# A nanobody against a helix-hairpin-helix protein

The target is a bacterial protein from the candidate phyla that contains a class 1 helix-hairpin-helix DNA-binding motif.

Target sequence: MLALSGAILLGSGVSLGIGFSQLQVPHPEFQAQGLSQPSQQPDSSVEQAAEFPININTASTLALEALPGIGPSKAAAIAAYREDQGEFKSISEIQNVPGIGPKIYAQIKDLITVK

Starting nanobody: QVQLQESGGGLVQSGGSLRLSCAASRNLSRLKANGWYRQAPGNQRELVASIISSGKTNYVDSVKGRFTISRDIAENTVYLQMNSLNPEDTAVYYCKGYRSRDDDHYDYWGKGTQVTVSS

A model of the two together, with the target as the first chain:
Amino acid sequence: MLALSGAILLGSGVSLGIGFSQLQVPHPEFQAQGLSQPSQQPDSSVEQAAEFPININTASTLALEALPGIGPSKAAAIAAYREDQGEFKSISEIQNVPGIGPKIYAQIKDLITVK
Amino acid sequence: QVQLQESGGGLVQSGGSLRLSCAASRNLSRLKANGWYRQAPGNQRELVASIISSGKTNYVDSVKGRFTISRDIAENTVYLQMNSLNPEDTAVYYCKGYRSRDDDHYDYWGKGTQVTVSS
């Protein structure tokens, strides 16, 4: 068994004759603590599955990855382009993004929109 | 214009399975993408799964591993296989088709089929 240190520990309050009634409510924020797994909630990232057509001006990088030929690197490039150069005014402008040329554009043009 | 009609809904116990079918009135290959959506009472309709003409599929996190979308071009039918159902899956399920033509976008919706999962 058992570790018993009278100090505290172990996650569980196994009672081995112990009388400390403690906080069994493990508050996730006991700060400083490891923070080791910050599985945060990205929030409205409601869906990673994309609704087609995908709006290239508003879609998250995860949604953009649903497009054929678009992996994480190209999705990040699309997002960077629209932040740097402003919203796409037509779907064909996506070809100005590095890595997206005519071959990839032909695969995605029917699956994207700017409105 | 494409007409879509769902079937296969019904009442099932928790842990059970159902397969939904969505028959298309015209050649399914005209659609660039298909999807299944669901709407529980009092909620907004939400995407469940989608598939594009290349066969690539996408799912929302709450159904990954339990639901599978597929298309059968020869039968002109889109399917949603639903396994390990739980009461939170209770909703009306709608089939959607998406077509793009000359920069115009067309959505086609079925009438919906009720799925009820009892505990």

The site comprises the target's E47–P53 loop, the E65–P68 segment, I91 and the C-terminal stretch K109–K115. Both chains are numbered sequentially, without an antibody numbering scheme. All structures and binding changes here come from a computational model, not from measurement. Each mutant is built on and compared with the reference, the best design up to that point.

## The binder's face along the E47–P53 loop

What S50T with Y59F does to predicted binding is leave it about as is. In CDR2, S50 lies against target F52 and hydrogen-bonds to the backbone of target A50. Threonine keeps only the packing, and the pose shifts. Binder Y59 merely grazes target A49, and phenylalanine makes no lasting contact.

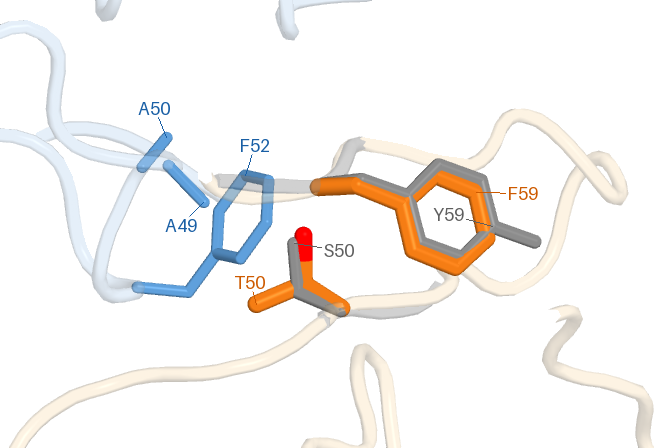
S50T and Y59F by target A49, A50 and F52, with the old binder overlaid on the new pose; old side chains are gray, new ones orange and target residues blue. Throughout, dashed lines are the polar contacts of just the one model drawn; some don't hold up in repeat predictions, and the text doesn't count them.

The K96R mutant's predicted binding is on par with the reference. Both lysine and arginine at this CDR3 position hydrogen-bond to the backbone of target F52, so either long, basic side chain seems to serve.

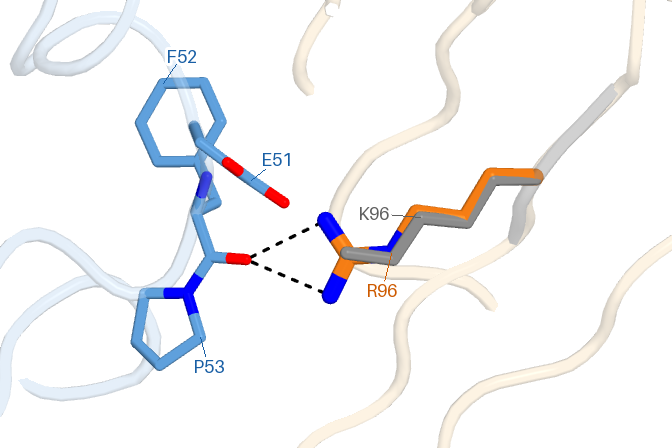
K96R by target E51, F52 and P53, with the old binder overlaid on the new pose.

With K32R and Y98R, the binder is predicted to bind far less tightly. In the reference, K32 of CDR1 forms a salt bridge with target D110, while Y98 of CDR3 covers target F52 and P53 and bonds to the D110 backbone. The mutant has no reliable pose. Charge against that nonpolar patch may be costly, but the replacements cannot be separated.

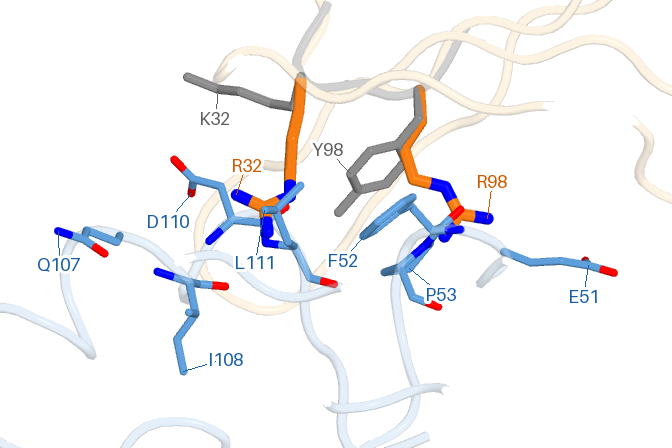
Y98R and K32R modelled on the earlier pose, near target F52, P53 and D110.

Y59R leaves predicted binding essentially unchanged. Arginine trades the tyrosine's glancing touch on target A49 for no steady contact, suggesting that this position contributes little.

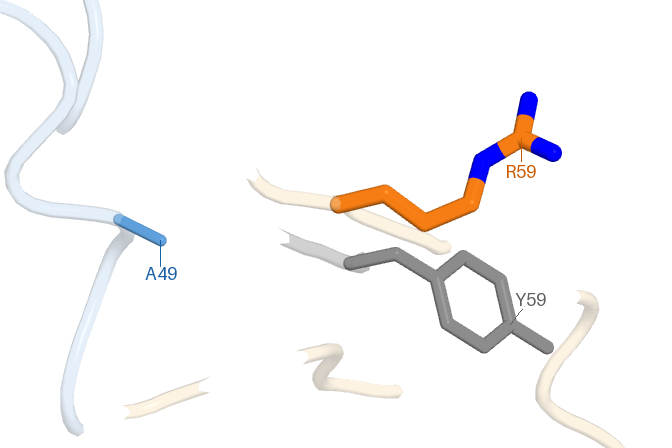
Y59R beside target A49.

For A33P with N58T, computed binding is far weaker than the reference's. Binder A33 rests on target F52 and binder N58 on target A49, and the mutant finds no dependable placement. Proline might distort CDR1, or branched threonine might fit poorly.

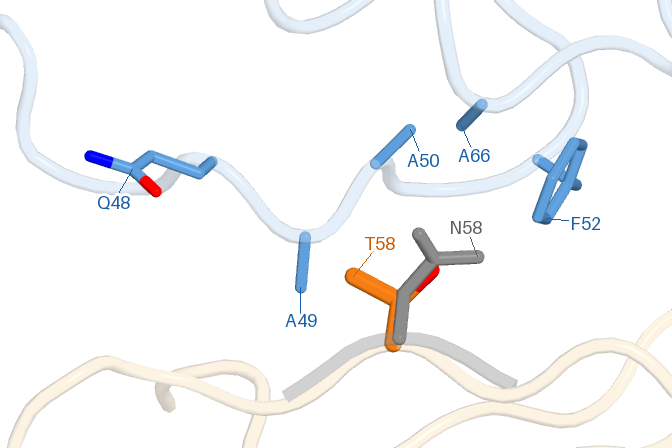
N58T modelled on the earlier pose, near target A49, A50 and F52.

## The CDRs around F52 and D110

With K32R and D103L, the model has the binder holding far less tightly. The replacements alter the salt bridge to target D110 and a CDR3 aspartate that only brushes target I91. No convincing pose emerges. K32R now appears in two large losses, which makes it suspect, though it is never tried alone.

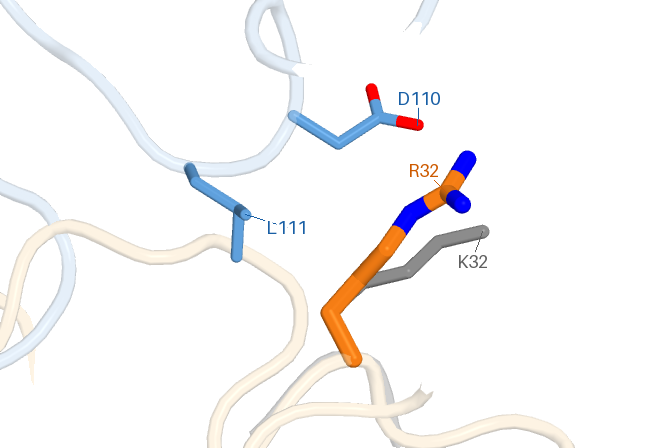
K32R modelled on the earlier pose, beside target D110 and L111.

What K96Q does to predicted binding is weaken it greatly. Lysine bonds to the target F52 backbone, whereas the glutamine mutant has no trustworthy pose. Glutamine can also donate hydrogen bonds, so the tolerance for arginine suggests that positive charge or reach matters on this acidic loop.

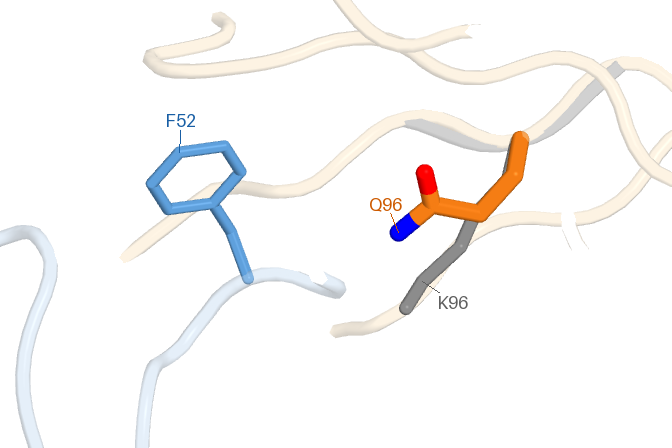
K96Q modelled on the earlier pose, beside target F52.

The mutant with K56R and D107S has far weaker computed binding. K56 in CDR2 bonds to the backbone of target E65 and leans on target A66, while binder D107 has no steady target contact. The pose becomes uncertain, and either a bulkier arginine or a change in CDR3 shape could be responsible.

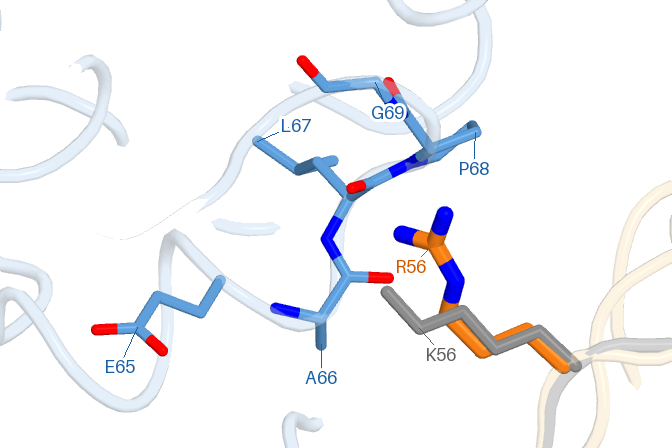
K56R modelled on the earlier pose, along target E65–G69.

With S50R, I52T and Y59N, binding is expected to be far looser, and the model cannot place the binder confidently. Binder I52 normally fits against target F52, P68 and L111, and Y59 is peripheral. Arginine may crowd the space that serine occupies beside target A50 and F52, though it is not isolated.

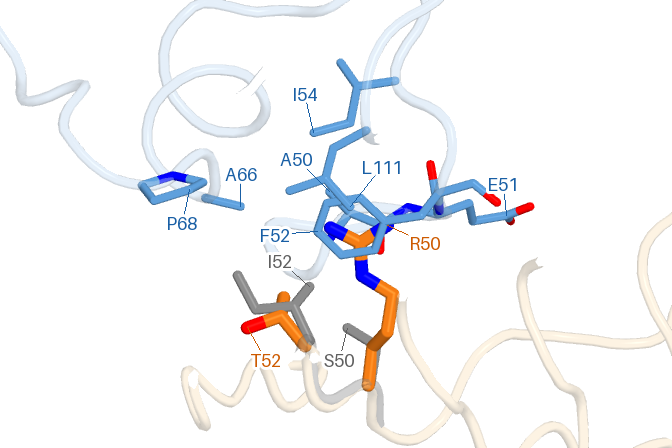
I52T and S50R modelled on the earlier pose, near target A50, F52, P68 and L111.

A33L with I52M sharply weakens predicted binding, leaving no clear pose. Both original side chains touch target F52. The replacements stay hydrophobic but reach farther, so shape may matter here as much as nonpolar character.

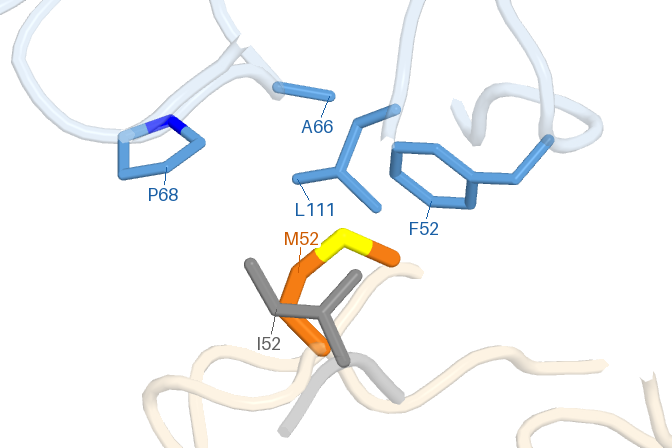
I52M modelled on the earlier pose, among target F52, A66, P68 and L111.

## CDR3, its neighbors and the target's C-terminal stretch

The Y98L mutant's predicted binding is far stronger, and it becomes the reference. Leucine still packs on target F52 and P53 but gives up tyrosine's bond to the target D110 backbone. Binder S100 now bonds to that backbone, and binder D103 gains contact with target I91 and a hydrogen bond to target T113. The smaller side chain plausibly lets CDR3 settle more closely, outweighing a few lost contacts elsewhere.

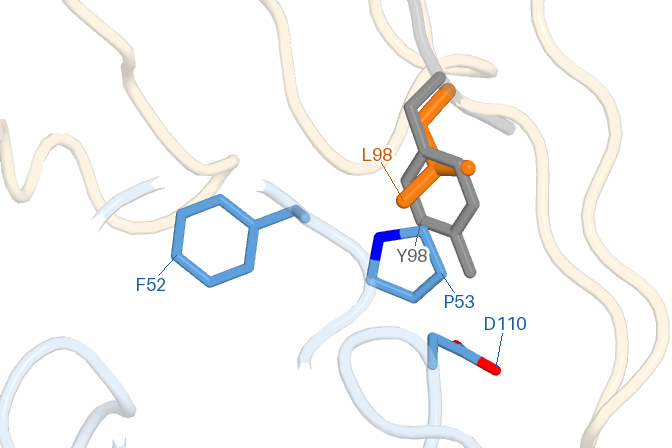
Y98L beside target F52, P53 and D110.

With N58S, L98F and S100N, the binder is predicted to bind less tightly. Binder N58, by now resting on target A66, gives way to a serine that touches target A49 and bonds to the A50 backbone. Binder F98 and N100 keep their predecessors' contacts, but D103 loses target I91 and T113. Extra bulk in CDR3 may undo the closer fit.

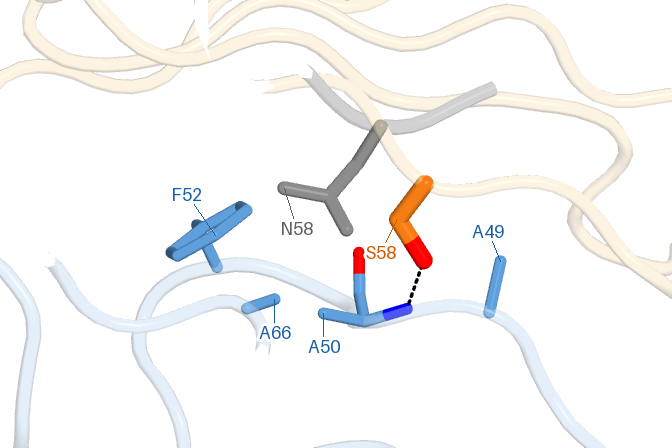
N58S near target A49, A50, F52 and A66.

What K56L, D102W and H105N together do to modelled binding is weaken it severely, with no reliable pose. Leucine cannot make K56's bonds to the target E65 and L67 backbone. Tryptophan adds bulk where D102 only skims target I91, K109 and D110. Asparagine replaces a histidine that lies on target P53 and bonds to the I112 backbone. Any of these could contribute.

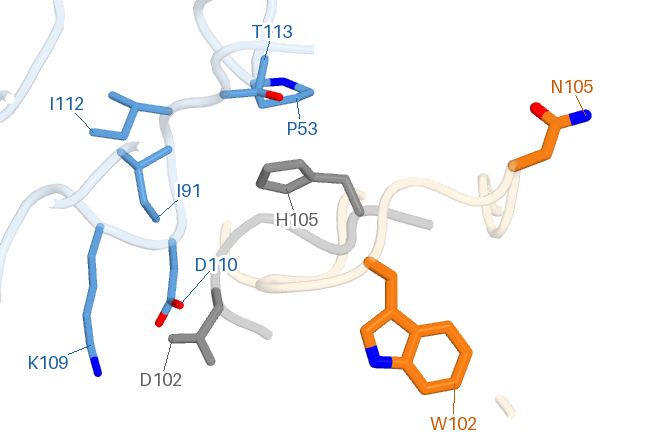
H105N and D102W modelled on the earlier pose, near target P53, I91, D110 and I112.

For I52T with N58S, computed binding is stronger, and both enter the reference. Threonine keeps target F52 and L111 but loses P68. Serine exchanges packing on target A66 for a bond to the A50 backbone. That bond may offset the lost packing, although neither replacement is tried alone.

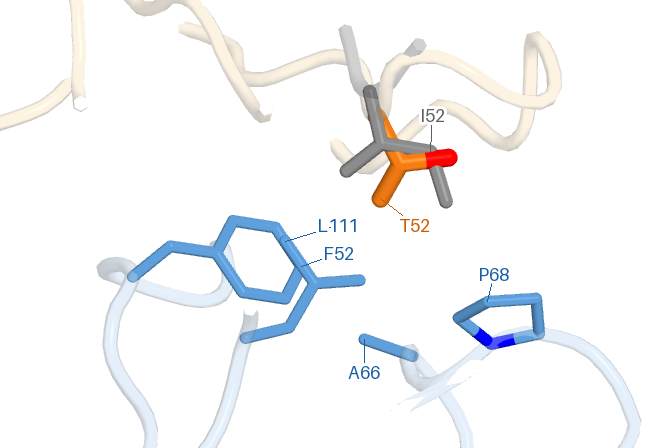
I52T among target F52, A66, P68 and L111.

With L98K, the binder is expected to bind far less tightly, and no firm pose remains. Lysine introduces charge where leucine covers target F52 and P53. Echoing the earlier arginine mutant, this suggests that the patch needs a nonpolar partner.

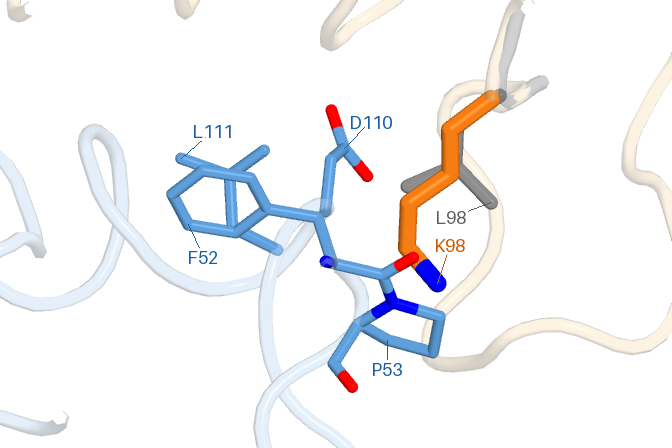
L98K modelled on the earlier pose, near target F52, P53, D110 and L111.

K32V, T52I and D102G together strengthen predicted binding, and all are carried forward. Valine gives up the salt bridge but packs on target D110 and L111, so that charge pair appears dispensable. The restored isoleucine regains target P68. Glycine, like the aspartate, scarcely meets the target. Better nonpolar packing is a likely explanation, with credit unresolved.

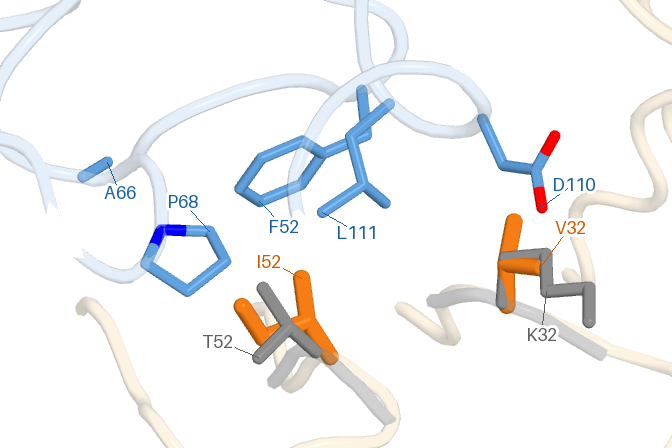
T52I and K32V near target F52, P68, D110 and L111.

The mutant with K56R, S100K and H105Y has far weaker predicted binding, despite added contacts. R56 adds a bond to the target A66 backbone. K100 forms a salt bridge with target D110 and moves its backbone bond to K109. Y105 keeps target P53 and bonds to the backbone from D110 through I112. However, binder D103 again loses target I91 and T113, perhaps because larger side chains displace the CDR3 tip.

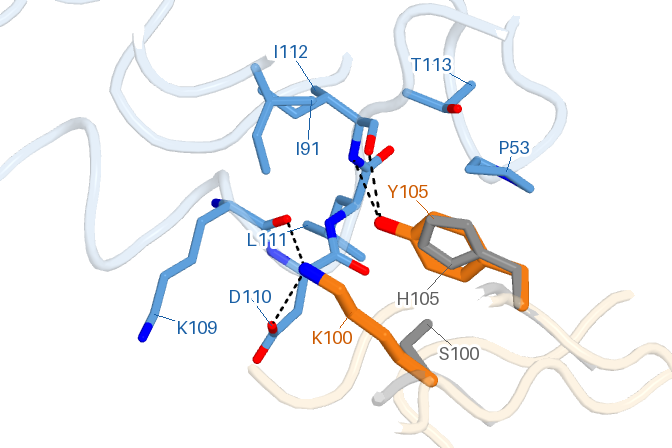
H105Y and S100K near target P53 and K109–T113, with the old binder overlaid on the new pose.

## The whole interface

The best design carries K32V, N58S, Y98L and D102G, with I52 restored. It has a confidently modelled interface and is predicted to bind far better than the start.

Final nanobody: QVQLQESGGGLVQSGGSLRLSCAASRNLSRLVANGWYRQAPGNQRELVASIISSGKTSYVDSVKGRFTISRDIAENTVYLQMNSLNPEDTAVYYCKGLRSRGDDHYDYWGKGTQVTVSS

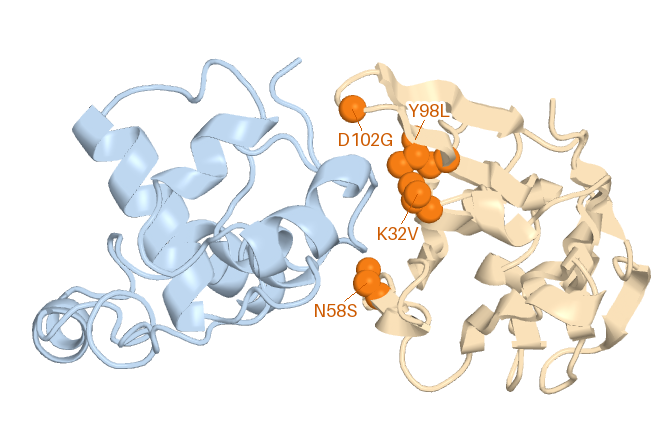
The final complex, with the target pale blue, the binder pale orange and side chains that differ from the start as orange spheres.

The predictions favor compact nonpolar cover for target F52, P53, P68 and L111, supplied by binder V32, A33, I52 and L98. Leucine at 98 has the clearest support. Around that core, they favor hydrogen bonds to the target backbone: binder S50 and S58 to A50, K56 to E65, a basic residue at 96 to F52, S100 to D110, and H105 to I112. They also favor keeping binder D103 against target I91 and T113, while binder position 59 appears permissive.

The computed results argue most directly against lysine at binder position 98 and glutamine at 96. With less certainty, since these changes come in combinations, they disfavor arginine at 32, 50, 56 or 98 and larger side chains at 33, 100, 102 or 105.